The target is a winged helix-turn-helix domain-containing protein from Alicyclobacillus tolerans.

Target sequence: MIESYTLSLGDDCILDVVGETLIKDGISIRLSRIQCRILHYMAEHLGQPVTNEELMQYVWGNESTVTKRELYVYINRIRKRLEQDYRHPQYLFSLRGLGYVLYPRAIKEAH

Starting nanobody, numbered sequentially like the target: QVQLVESGGGLVQPGGSLRLSCAASGSTSDIVIMGWYRQAPGEQRESVASMPDPVNTDYADSVKGRFTISRDNAKNTVALQMNSLKPEDTAVYYCHALTDRNLILTDYWGQGTQVTVSS

In silico complex, binder last:
């Protein structure tokens, strides 16, 4: 029996937490454990701001060696998988002086 | 891969201002963070200001309110506006870029530009 835990990120985008996989438009994209933990926390707070401190604590615990710089490297790697253009994100935004927010993808209406 | 060229250093009196600029060339699409570090004689290199995110900036406590990191018109250029300079700001200032290519993080450094604050 294969156990799964999935979270919708909106229109044809699903996070498979157990499988550590982003399923985007029917295509499976593997995530690192750290990328998956970050995206998992943000998906649990979809549309709501999360602070740098909350993310770092959830992902790495109370360890003092991880910095906001290291978090940004992982956010950028997630954007490369999640966004159409990671340099101009449409879903995973940085919030000045606070942290990040992940918005759901809009449902496509006409094709 | 990435080359960094600083400009704008020099000698100023206390309370003066300088603007440092850094242009990146080469494999610049891999750059994820740009910033400024400094090193005074006999001390370790320390972070002064960084842009880990286009909307976020991070400053050393000793320069907050006096220094401003910014991006000029080109996305591969970073500047540091230094106001209200103090003798303790005297150091070699280095432009820094962090690249992420194939999950390998690499730091690149400019040759450094001297800033001297003295009466």
């Amino acid at each position: 029996m294969i156990e799964s835990y999935t979270l919708s990120l909106g229109d044809d985008c699903i996070l498979d937490v157990v499988g550590e996989t982003l399923i985007k438009d029917g295509i499976s994209i593997r995530l690192s454990r750290i990328q998956c933990r970050i995206l998992h926390y943000m998906a649990e707070h979809l549309g709501q701001p999360v602070t740098n401190e909350e993310l770092m604590q959830y992902v790495w615990g109370n360890e003092s060696t991880v910095t906001k710089r290291e978090l940004y490297v992982y956010i950028n790697r997630i954007r490369k998988r999640l966004e159409q253009d990671y340099r101009h994100p449409q879903y995973l935004f940085s919030l000045r002086g606070l942290g990040y927010v992940l918005y759901p993808r809009a449902i496509k209406e006409a094709h | 891969q990435v080359q960094l060229v600083e400009s704008g250093g020099g000698l100023v009196q206390p309370g003066g201002s300088l603007r440092l600029s850094c242009a990146a060339s080469g494999s610049t699409s891999d750059i994820v963070i740009m910033g400024w570090y400094r090193q005074a004689p006999g001390e370790q290199r320390e972070s002064v200001a960084s842009m880990p995110d286009p909307v976020n900036t991070d400053y050393a406590d000793s320069v907050k309110g006096r220094f401003t990191i910014s991006r000029d018109n080109a996305k591969n250029t970073v500047a540091l506006q230094m106001n209200s300079l103090k003798p303790e700001d005297t150091a070699v200032y280095y432009c820094h870029a962090l690249t992420d290519r194939n999950l390998i993080l690499t730091d690149y450094w400019g040759q450094g530009t001297q800033v001297t604050v003295s009466s």

All structures and binding effects described here come from computation; none has been measured.

## Step 1: Position 52

Problem: What happens when p.Pro52Gly removes a rigid ring from the binder's CDR2?

Solution: Computed binding goes up. Pro52 packs against the target's Tyr72, which glycine hardly reaches. However, binder Val32 now meets Tyr72, and the backbone of binder Pro54 hydrogen-bonds to target Arg96. Added flexibility may let the loop resettle. This variant becomes the current lead.

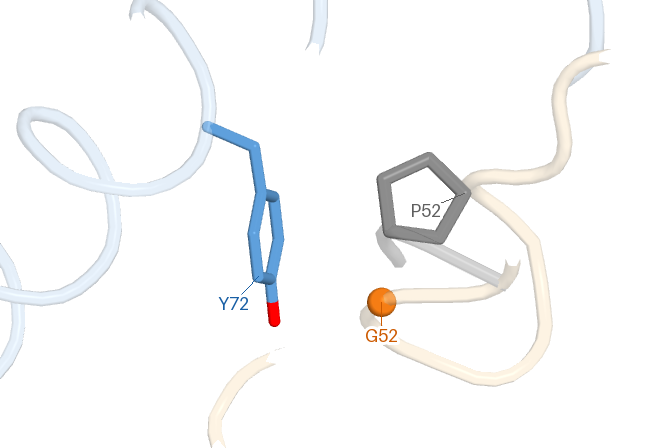
The p.Pro52Gly mutation beside target Tyr72, with the old side chain in gray, the new in orange and the target in blue. Only one of the repeated predictions is pictured each time, with dashes for its possible hydrogen bonds; the description keeps to bonds found in a majority of the models.

## Step 2: Position 53

Problem: How does the current lead respond to p.Asp53Leu in CDR2?

Solution: Computed binding goes down sharply. Asp53 forms a salt bridge with target Arg79, hydrogen-bonds to Ser94, and engages Tyr72 through packing and a backbone hydrogen bond. Leucine has a similar shape but no charge or polar tip, which probably explains why the variant has no reliable binding pose.

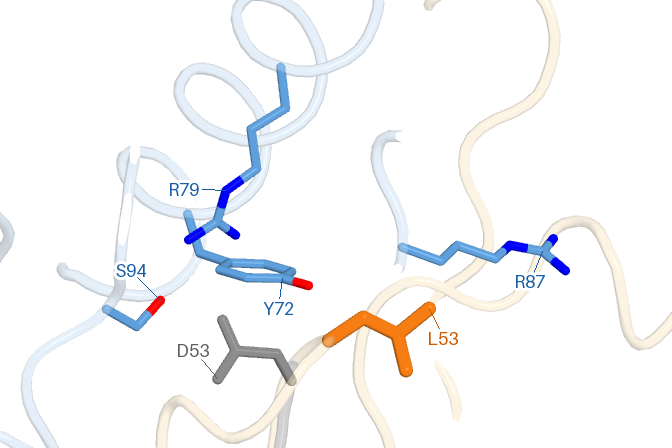
The p.Asp53Leu mutation with target Tyr72, Arg79, Arg87 and Ser94.

## Step 3: Position 105

Problem: In CDR3, p.Leu105Phe exchanges one hydrophobic residue for another. What follows?

Solution: There is a large fall in computed binding. Leu105 rests against Val73 in a target helix, whereas the phenylalanine variant cannot be placed with confidence. The chemistry stays nonpolar, so the bigger, flatter ring may simply fit badly.

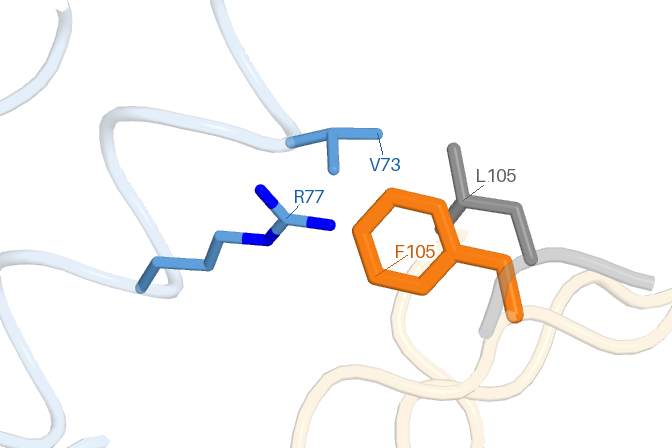
The p.Leu105Phe mutation near target Val73 and Arg77.

## Step 4: Positions 29, 58 and 100

Problem: What comes of combining p.Ser29Phe, p.Asp58Leu and p.Asp100Trp, one in each CDR?

Solution: Computed binding drops steeply. Ser29 and Asp58 only graze the target's Tyr86 and Lys68, respectively, but Asp100 has a salt bridge to its Arg77. With all three made hydrophobic, no dependable complex emerges. The missing salt bridge is a plausible cause, though the mutations cannot be separated.

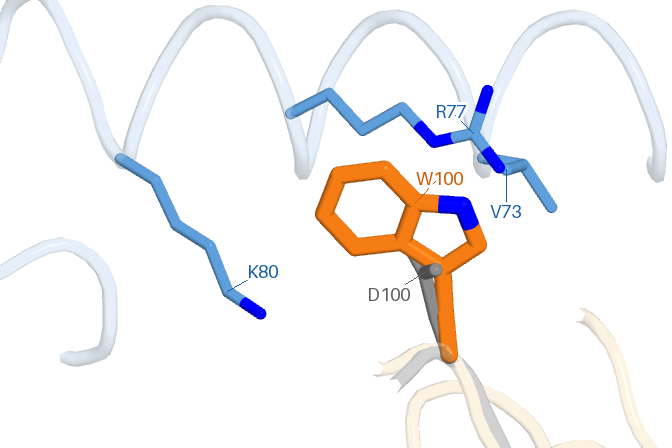
The p.Asp100Trp mutation, overlaid on the earlier pose, with target Val73, Arg77 and Lys80.

## Step 5: Positions 29, 53 and 103

Problem: Each of p.Ser29Asn, p.Asp53Asn and p.Leu103Ile stays close to the original size. How do they fare together?

Solution: They send computed binding far down, and the pose becomes uncertain. In the current lead, Ser29 brushes target Tyr86, Leu103 of CDR3 lies against Arg77, and Asp53 pairs with Arg79. Asparagine can hydrogen-bond but cannot make that salt bridge. This echoes step 2, although the other mutations may contribute.

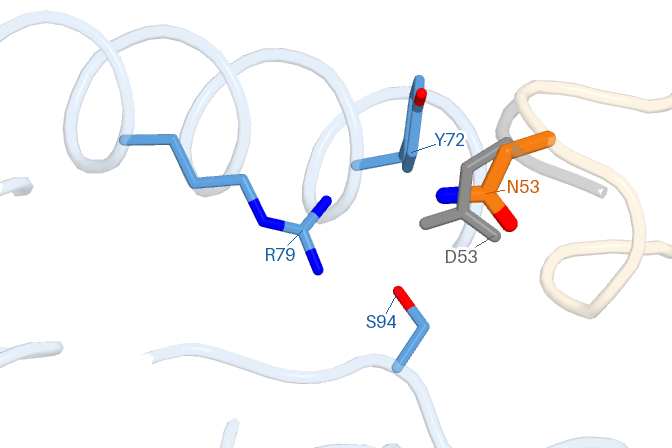
The p.Asp53Asn mutation with target Tyr72, Arg79 and Ser94.

## Step 6: Position 56

Problem: What does p.Asn56Val do in CDR2?

Solution: Computed binding goes down by a wide margin. Asn56 packs on target Tyr72 and hydrogen-bonds to Tyr100 in a target strand. Valine keeps the packing but has no polar group for the bond, suggesting that nonpolar contact alone is not enough here.

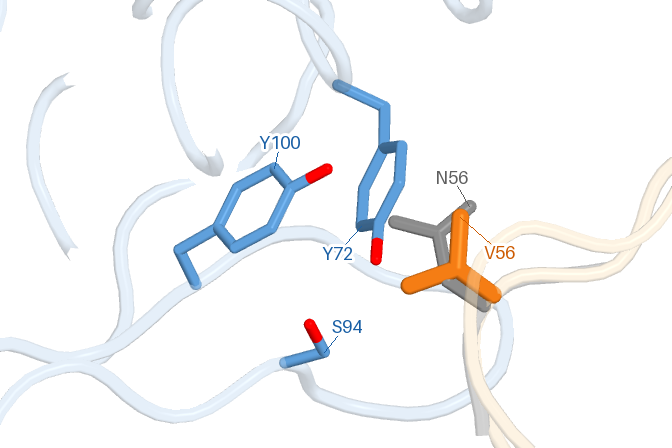
The p.Asn56Val mutation with target Tyr72, Ser94 and Tyr100.

## Step 7: Position 96

Problem: At the base of the binder's CDR3, what is the effect of p.His96Arg?

Solution: The result is much lower computed binding. His96 makes only glancing contact with target Arg69, yet replacing it leaves no trustworthy pose. A long, positive side chain may repel Arg69 or crowd its neighbors.

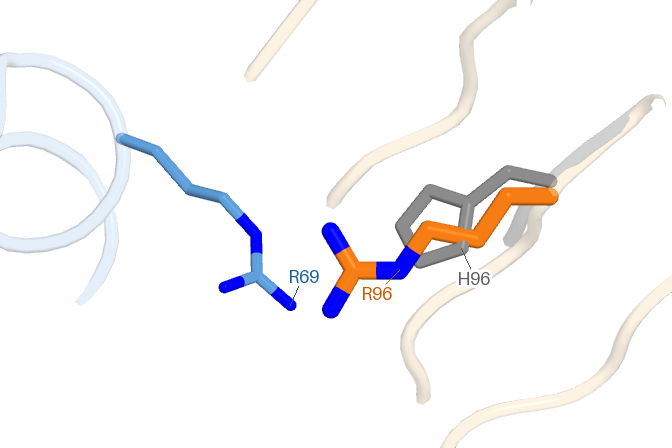
The p.His96Arg mutation, superimposed on the earlier pose, beside target Arg69.

## Step 8: Positions 52, 100 and 103

Problem: Suppose p.Gly52Trp, p.Asp100Tyr and p.Leu103Tyr bring aromatic rings to CDR2 and CDR3. What then?

Solution: Computed binding falls heavily. Gly52 sits just within reach of target Tyr72, while Asp100 and Leu103 meet Arg77 by charge and packing, respectively. The variant has no convincing docked position. Added bulk, the lost charge or both could be responsible.

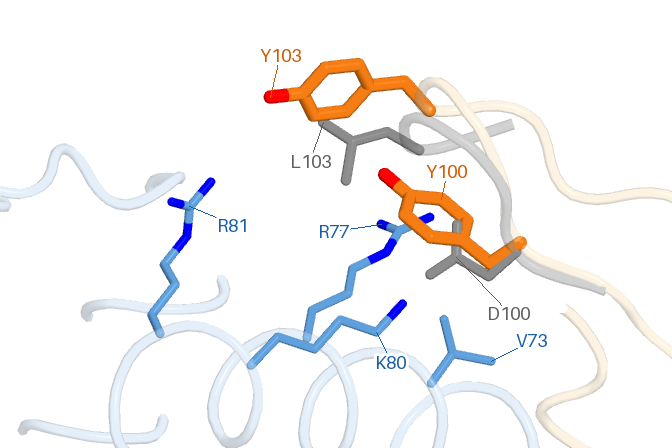
The p.Asp100Tyr and p.Leu103Tyr mutations, laid over the earlier pose, with target Val73, Arg77, Lys80 and Arg81.

## Step 9: Position 107

Problem: Which way does p.Asp107Trp, in CDR3, move the prediction?

Solution: Computed binding goes down a long way. Asp107 forms a salt bridge with target Arg69, and with tryptophan there the binder finds no well-defined placement. An aromatic ring can stack on arginine, but here it seems a poor substitute for a compact opposite charge.

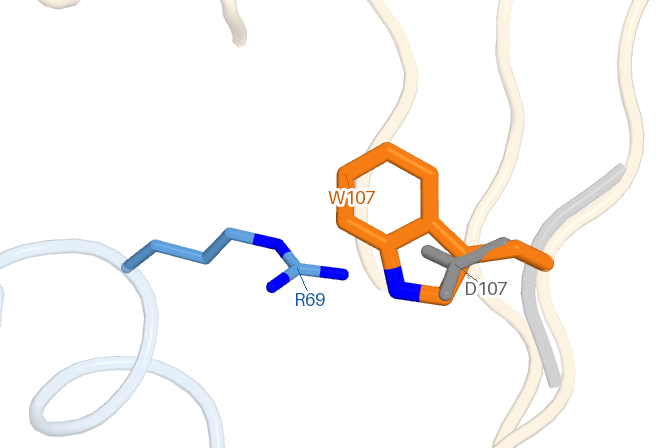
The p.Asp107Trp mutation, set on the earlier pose, beside target Arg69.

## Step 10: Positions 29, 54 and 103

Problem: What is the joint effect of p.Ser29Ile in CDR1, p.Pro54Glu in CDR2 and p.Leu103His in CDR3?

Solution: Computed binding goes up. Where serine only skims target Tyr86, Ile29 packs against it and makes a backbone hydrogen bond. Glu54 keeps the backbone bond to target Arg96, and His103 still lies on Arg77. Binder Asp100 adds packing on Arg77 and a backbone bond to target Lys80.

Some contacts disappear: binder Val32 with target Tyr72, Asn56 with Tyr100, and Leu98 with Arg69. Better cover of Tyr86 and an extra acid near a basic surface may outweigh these losses, but no single mutation can take the credit. All three pass into the current lead.

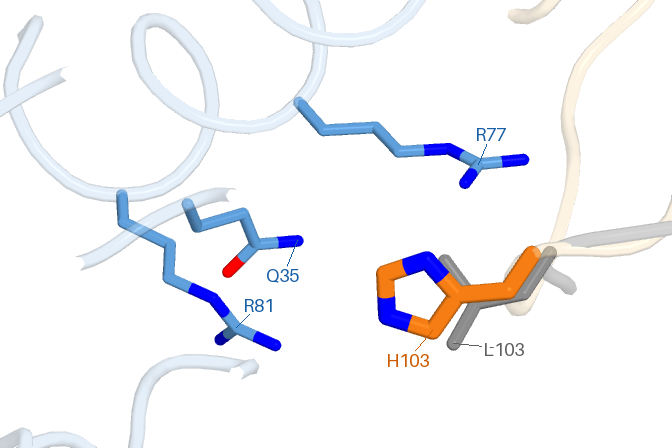
The p.Leu103His mutation with target Gln35, Arg77 and Arg81.

## Step 11: Positions 29, 100 and 103

Problem: How does the current lead take p.Ile29Asn, p.Asp100Pro and p.His103Leu?

Solution: A steep decline in computed binding follows, with no credible pose. Ile29 and His103 supply packing on target Tyr86 and Arg77, while Asp100 links to Arg77 and Lys80. Leucine at 103 is compatible with earlier leads, so suspicion falls more on the other mutations, particularly proline, which removes a charge and constrains the backbone.

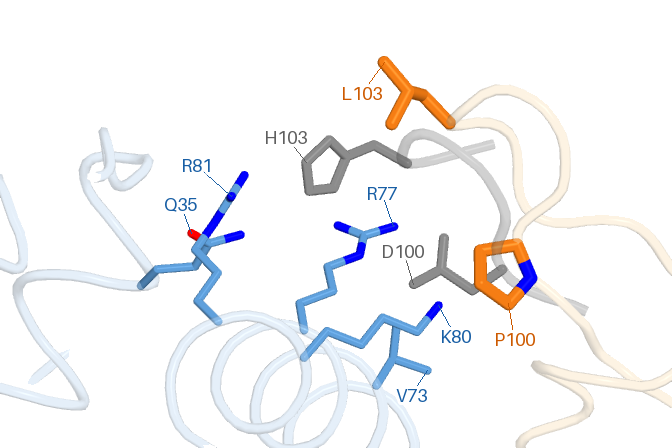
The p.Asp100Pro and p.His103Leu mutations, overlaid on the earlier pose, with target Gln35, Val73, Arg77, Lys80 and Arg81.

## Step 12: Positions 53, 55 and 103

Problem: What results from p.Asp53Phe and p.Val55Glu in CDR2, together with p.His103Tyr?

Solution: Computed binding goes down. Phe53 gives up aspartate's bonds to target Arg79 and Ser94 and packs on Tyr86 and Arg87. Binder Glu54 takes over both bonds, losing its backbone link to Arg96. Glu55 trades valine's packing on Ser94 for a salt bridge to Arg96, and Tyr103 stays on Arg77 while hydrogen-bonding to target Arg81. The stand-in acid may soften the loss of Asp53, but the new contacts bring no net benefit.

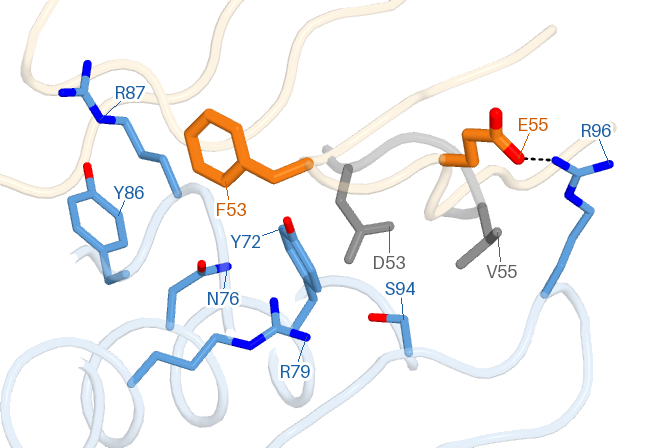
The p.Asp53Phe and p.Val55Glu mutations among target Tyr72, Arg79, Tyr86, Arg87, Ser94 and Arg96.

## Step 13: Asparagine at 52

Problem: What happens when p.Gly52Asn adds a polar side chain to CDR2?

Solution: Computed binding is greatly reduced. Gly52 scarcely contacts target Tyr72, and the asparagine variant lacks a reliable pose. Since proline is also tolerated here, the trouble may be asparagine's polarity or shape, rather than any need for empty space.

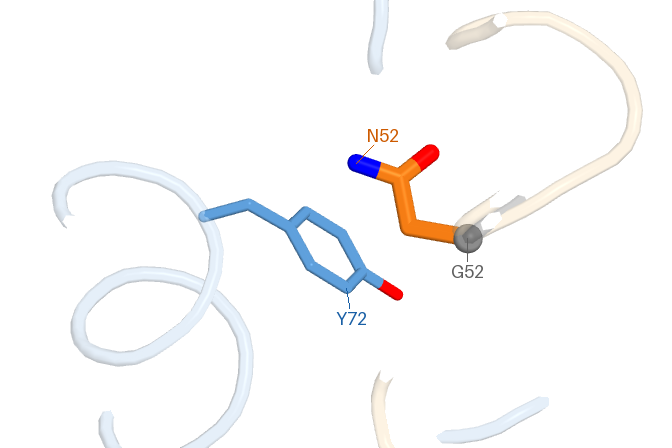
The p.Gly52Asn mutation beside target Tyr72.

## Step 14: Phenylalanine at 55

Problem: Where does p.Val55Phe take the current lead?

Solution: Down goes computed binding. Phenylalanine packs on target Ser94 and Arg96, as valine does. Binder Asn56 regains its bond to Tyr100 and His103 adds a backbone bond to Arg77, but Asp53 loses its backbone bond to Tyr72. These exchanges do not clearly explain the decline.

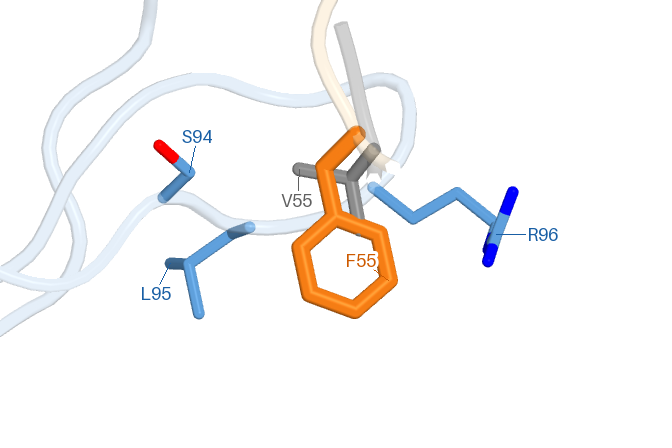
The p.Val55Phe mutation with target Ser94, Leu95 and Arg96.

## Step 15: Glutamate at 53

Problem: With p.Asp53Glu, the charge stays and the side chain lengthens. What is the outcome?

Solution: Computed binding goes down sharply, and the complex is no longer confidently modelled. Asp53 reaches target Arg79 and Ser94 while lying against Tyr72. An extra methylene probably misplaces the carboxylate, so length appears to matter as well as charge.

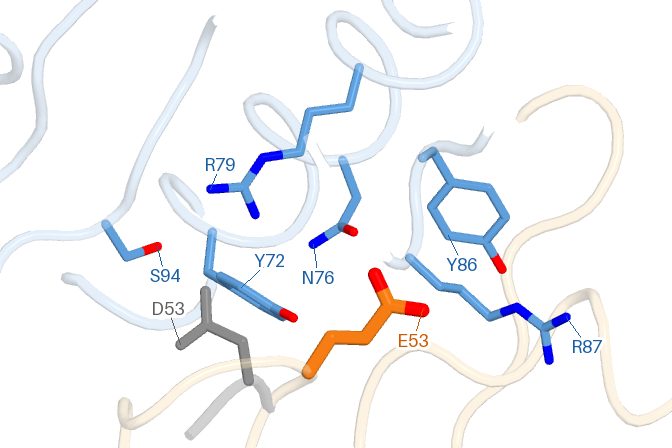
The p.Asp53Glu mutation, superimposed on the earlier pose, with target Tyr72, Arg79 and Ser94.

## Step 16: Position 103

Problem: How does one ring compare with another in p.His103Phe?

Solution: Phenylalanine lowers computed binding. Both residues pack against target Arg77, so the contacts leave the difference unexplained. Histidine's smaller, more polar ring may better suit this charged patch.

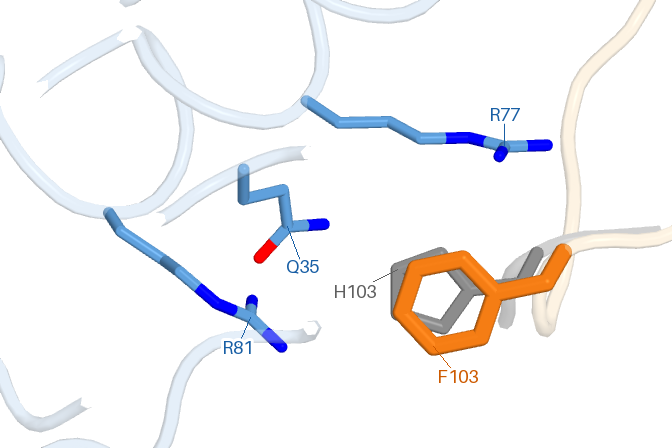
The p.His103Phe mutation with target Gln35, Arg77 and Arg81.

## Step 17: Leucine at 55

Problem: What does a modest enlargement, p.Val55Leu, do to CDR2?

Solution: It costs a great deal of computed binding. Valine packs on target Ser94 and Arg96, whereas leucine holds no steady contact. Binder Asp53 also loses its packing on Tyr72, Asn56 its hydrogen bond to Ser94, and Asp100 its packing on Arg77, suggesting a shifted pose. The larger phenylalanine does less harm, so shape probably counts for more than size.

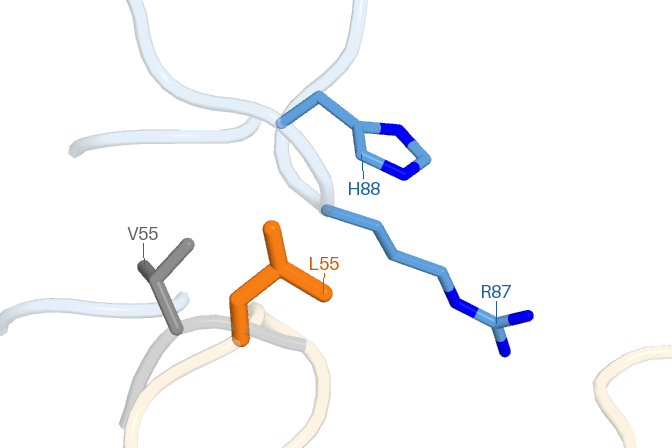
The p.Val55Leu mutation, with the old binder laid onto the new pose, near target Arg87 and His88.

## Step 18: Positions 30, 53 and 56

Problem: What follows from p.Asp30Phe in CDR1 with p.Asp53Asn and p.Asn56Leu in CDR2?

Solution: Computed binding drops a long way, leaving the placement in doubt. Asp30 only brushes target Tyr86, but Asp53 pairs with Arg79, and Asn56 packs on Tyr72 and bonds to Ser94. Removing the charge at 53 and the polar group at 56 resembles steps 2 and 6, though the individual effects are unknown.

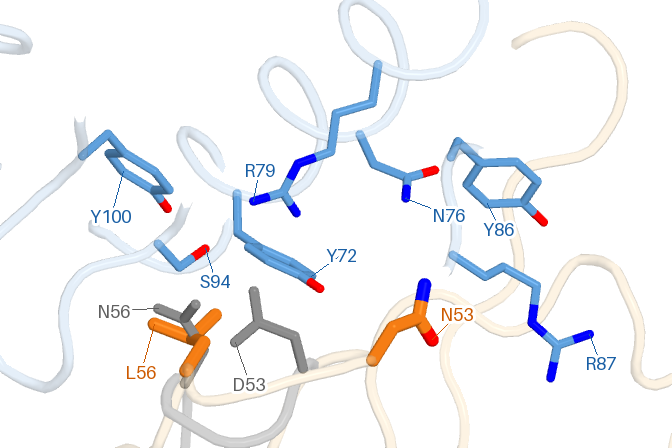
The p.Asp53Asn and p.Asn56Leu mutations with target Tyr72, Arg79, Ser94 and Tyr100.

## Step 19: Proline at 52

Problem: What happens when p.Gly52Pro reverses step 1 in the current lead?

Solution: Computed binding goes up strongly. Proline restores packing on target Tyr72, and binder Asp58 gains a salt bridge to Lys68, plus packing and a hydrogen bond with Tyr72. Asp53 loses its Tyr72 contacts, and Glu54 its backbone bond to Arg96. With binder Pro54 replaced, a stiffening proline at 52 may now be an asset. The preferred residue evidently depends on the rest of the sequence, and this variant becomes the current lead.

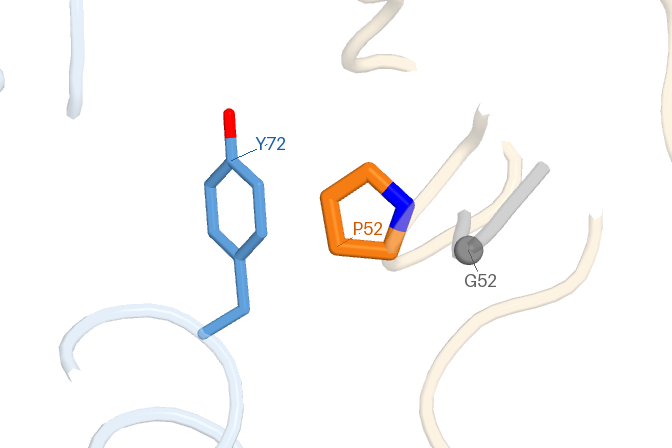
The p.Gly52Pro mutation beside target Tyr72.

## What this target wants

The best design is that of step 19. It differs from the start by p.Ser29Ile, p.Pro54Glu and p.Leu103His, with far higher computed binding and a confidently predicted interface.

Final nanobody: QVQLVESGGGLVQPGGSLRLSCAASGSTIDIVIMGWYRQAPGEQRESVASMPDEVNTDYADSVKGRFTISRDNAKNTVALQMNSLKPEDTAVYYCHALTDRNHILTDYWGQGTQVTVSS

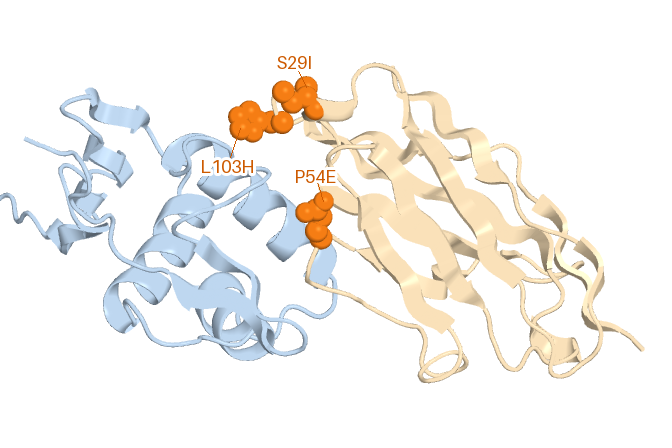
The final complex, with the target pale blue, the binder pale orange and side chains that differ from the start as orange spheres.

The predictions favor acids facing this positively charged surface: binder Asp53 with target Arg79, Asp58 with Lys68, Asp100 with Arg77, and Asp107 with Arg69. Position 53 appears to need aspartate's short reach. The changes at 58 and 100 come only in combinations, so the evidence there is weaker.

Around these charges, the predictions favor compact packing: binder Ile29 on target Tyr86, Pro52 on Tyr72, Val55 on Ser94 and Arg96, His103 on Arg77, and Leu105 on Val73. Position 56 does best with polar asparagine, which bonds to target Ser94. Binder Val32, Ile33 and Leu98 also pack on the target but are untested, as is the framework near target Arg87, where binder Arg71 brings a like charge close.

The changes to avoid, by these predictions, are removing the paired acids, putting arginine near target Arg69, placing asparagine at binder position 52, and enlarging the side chains at 55, 103 or 105.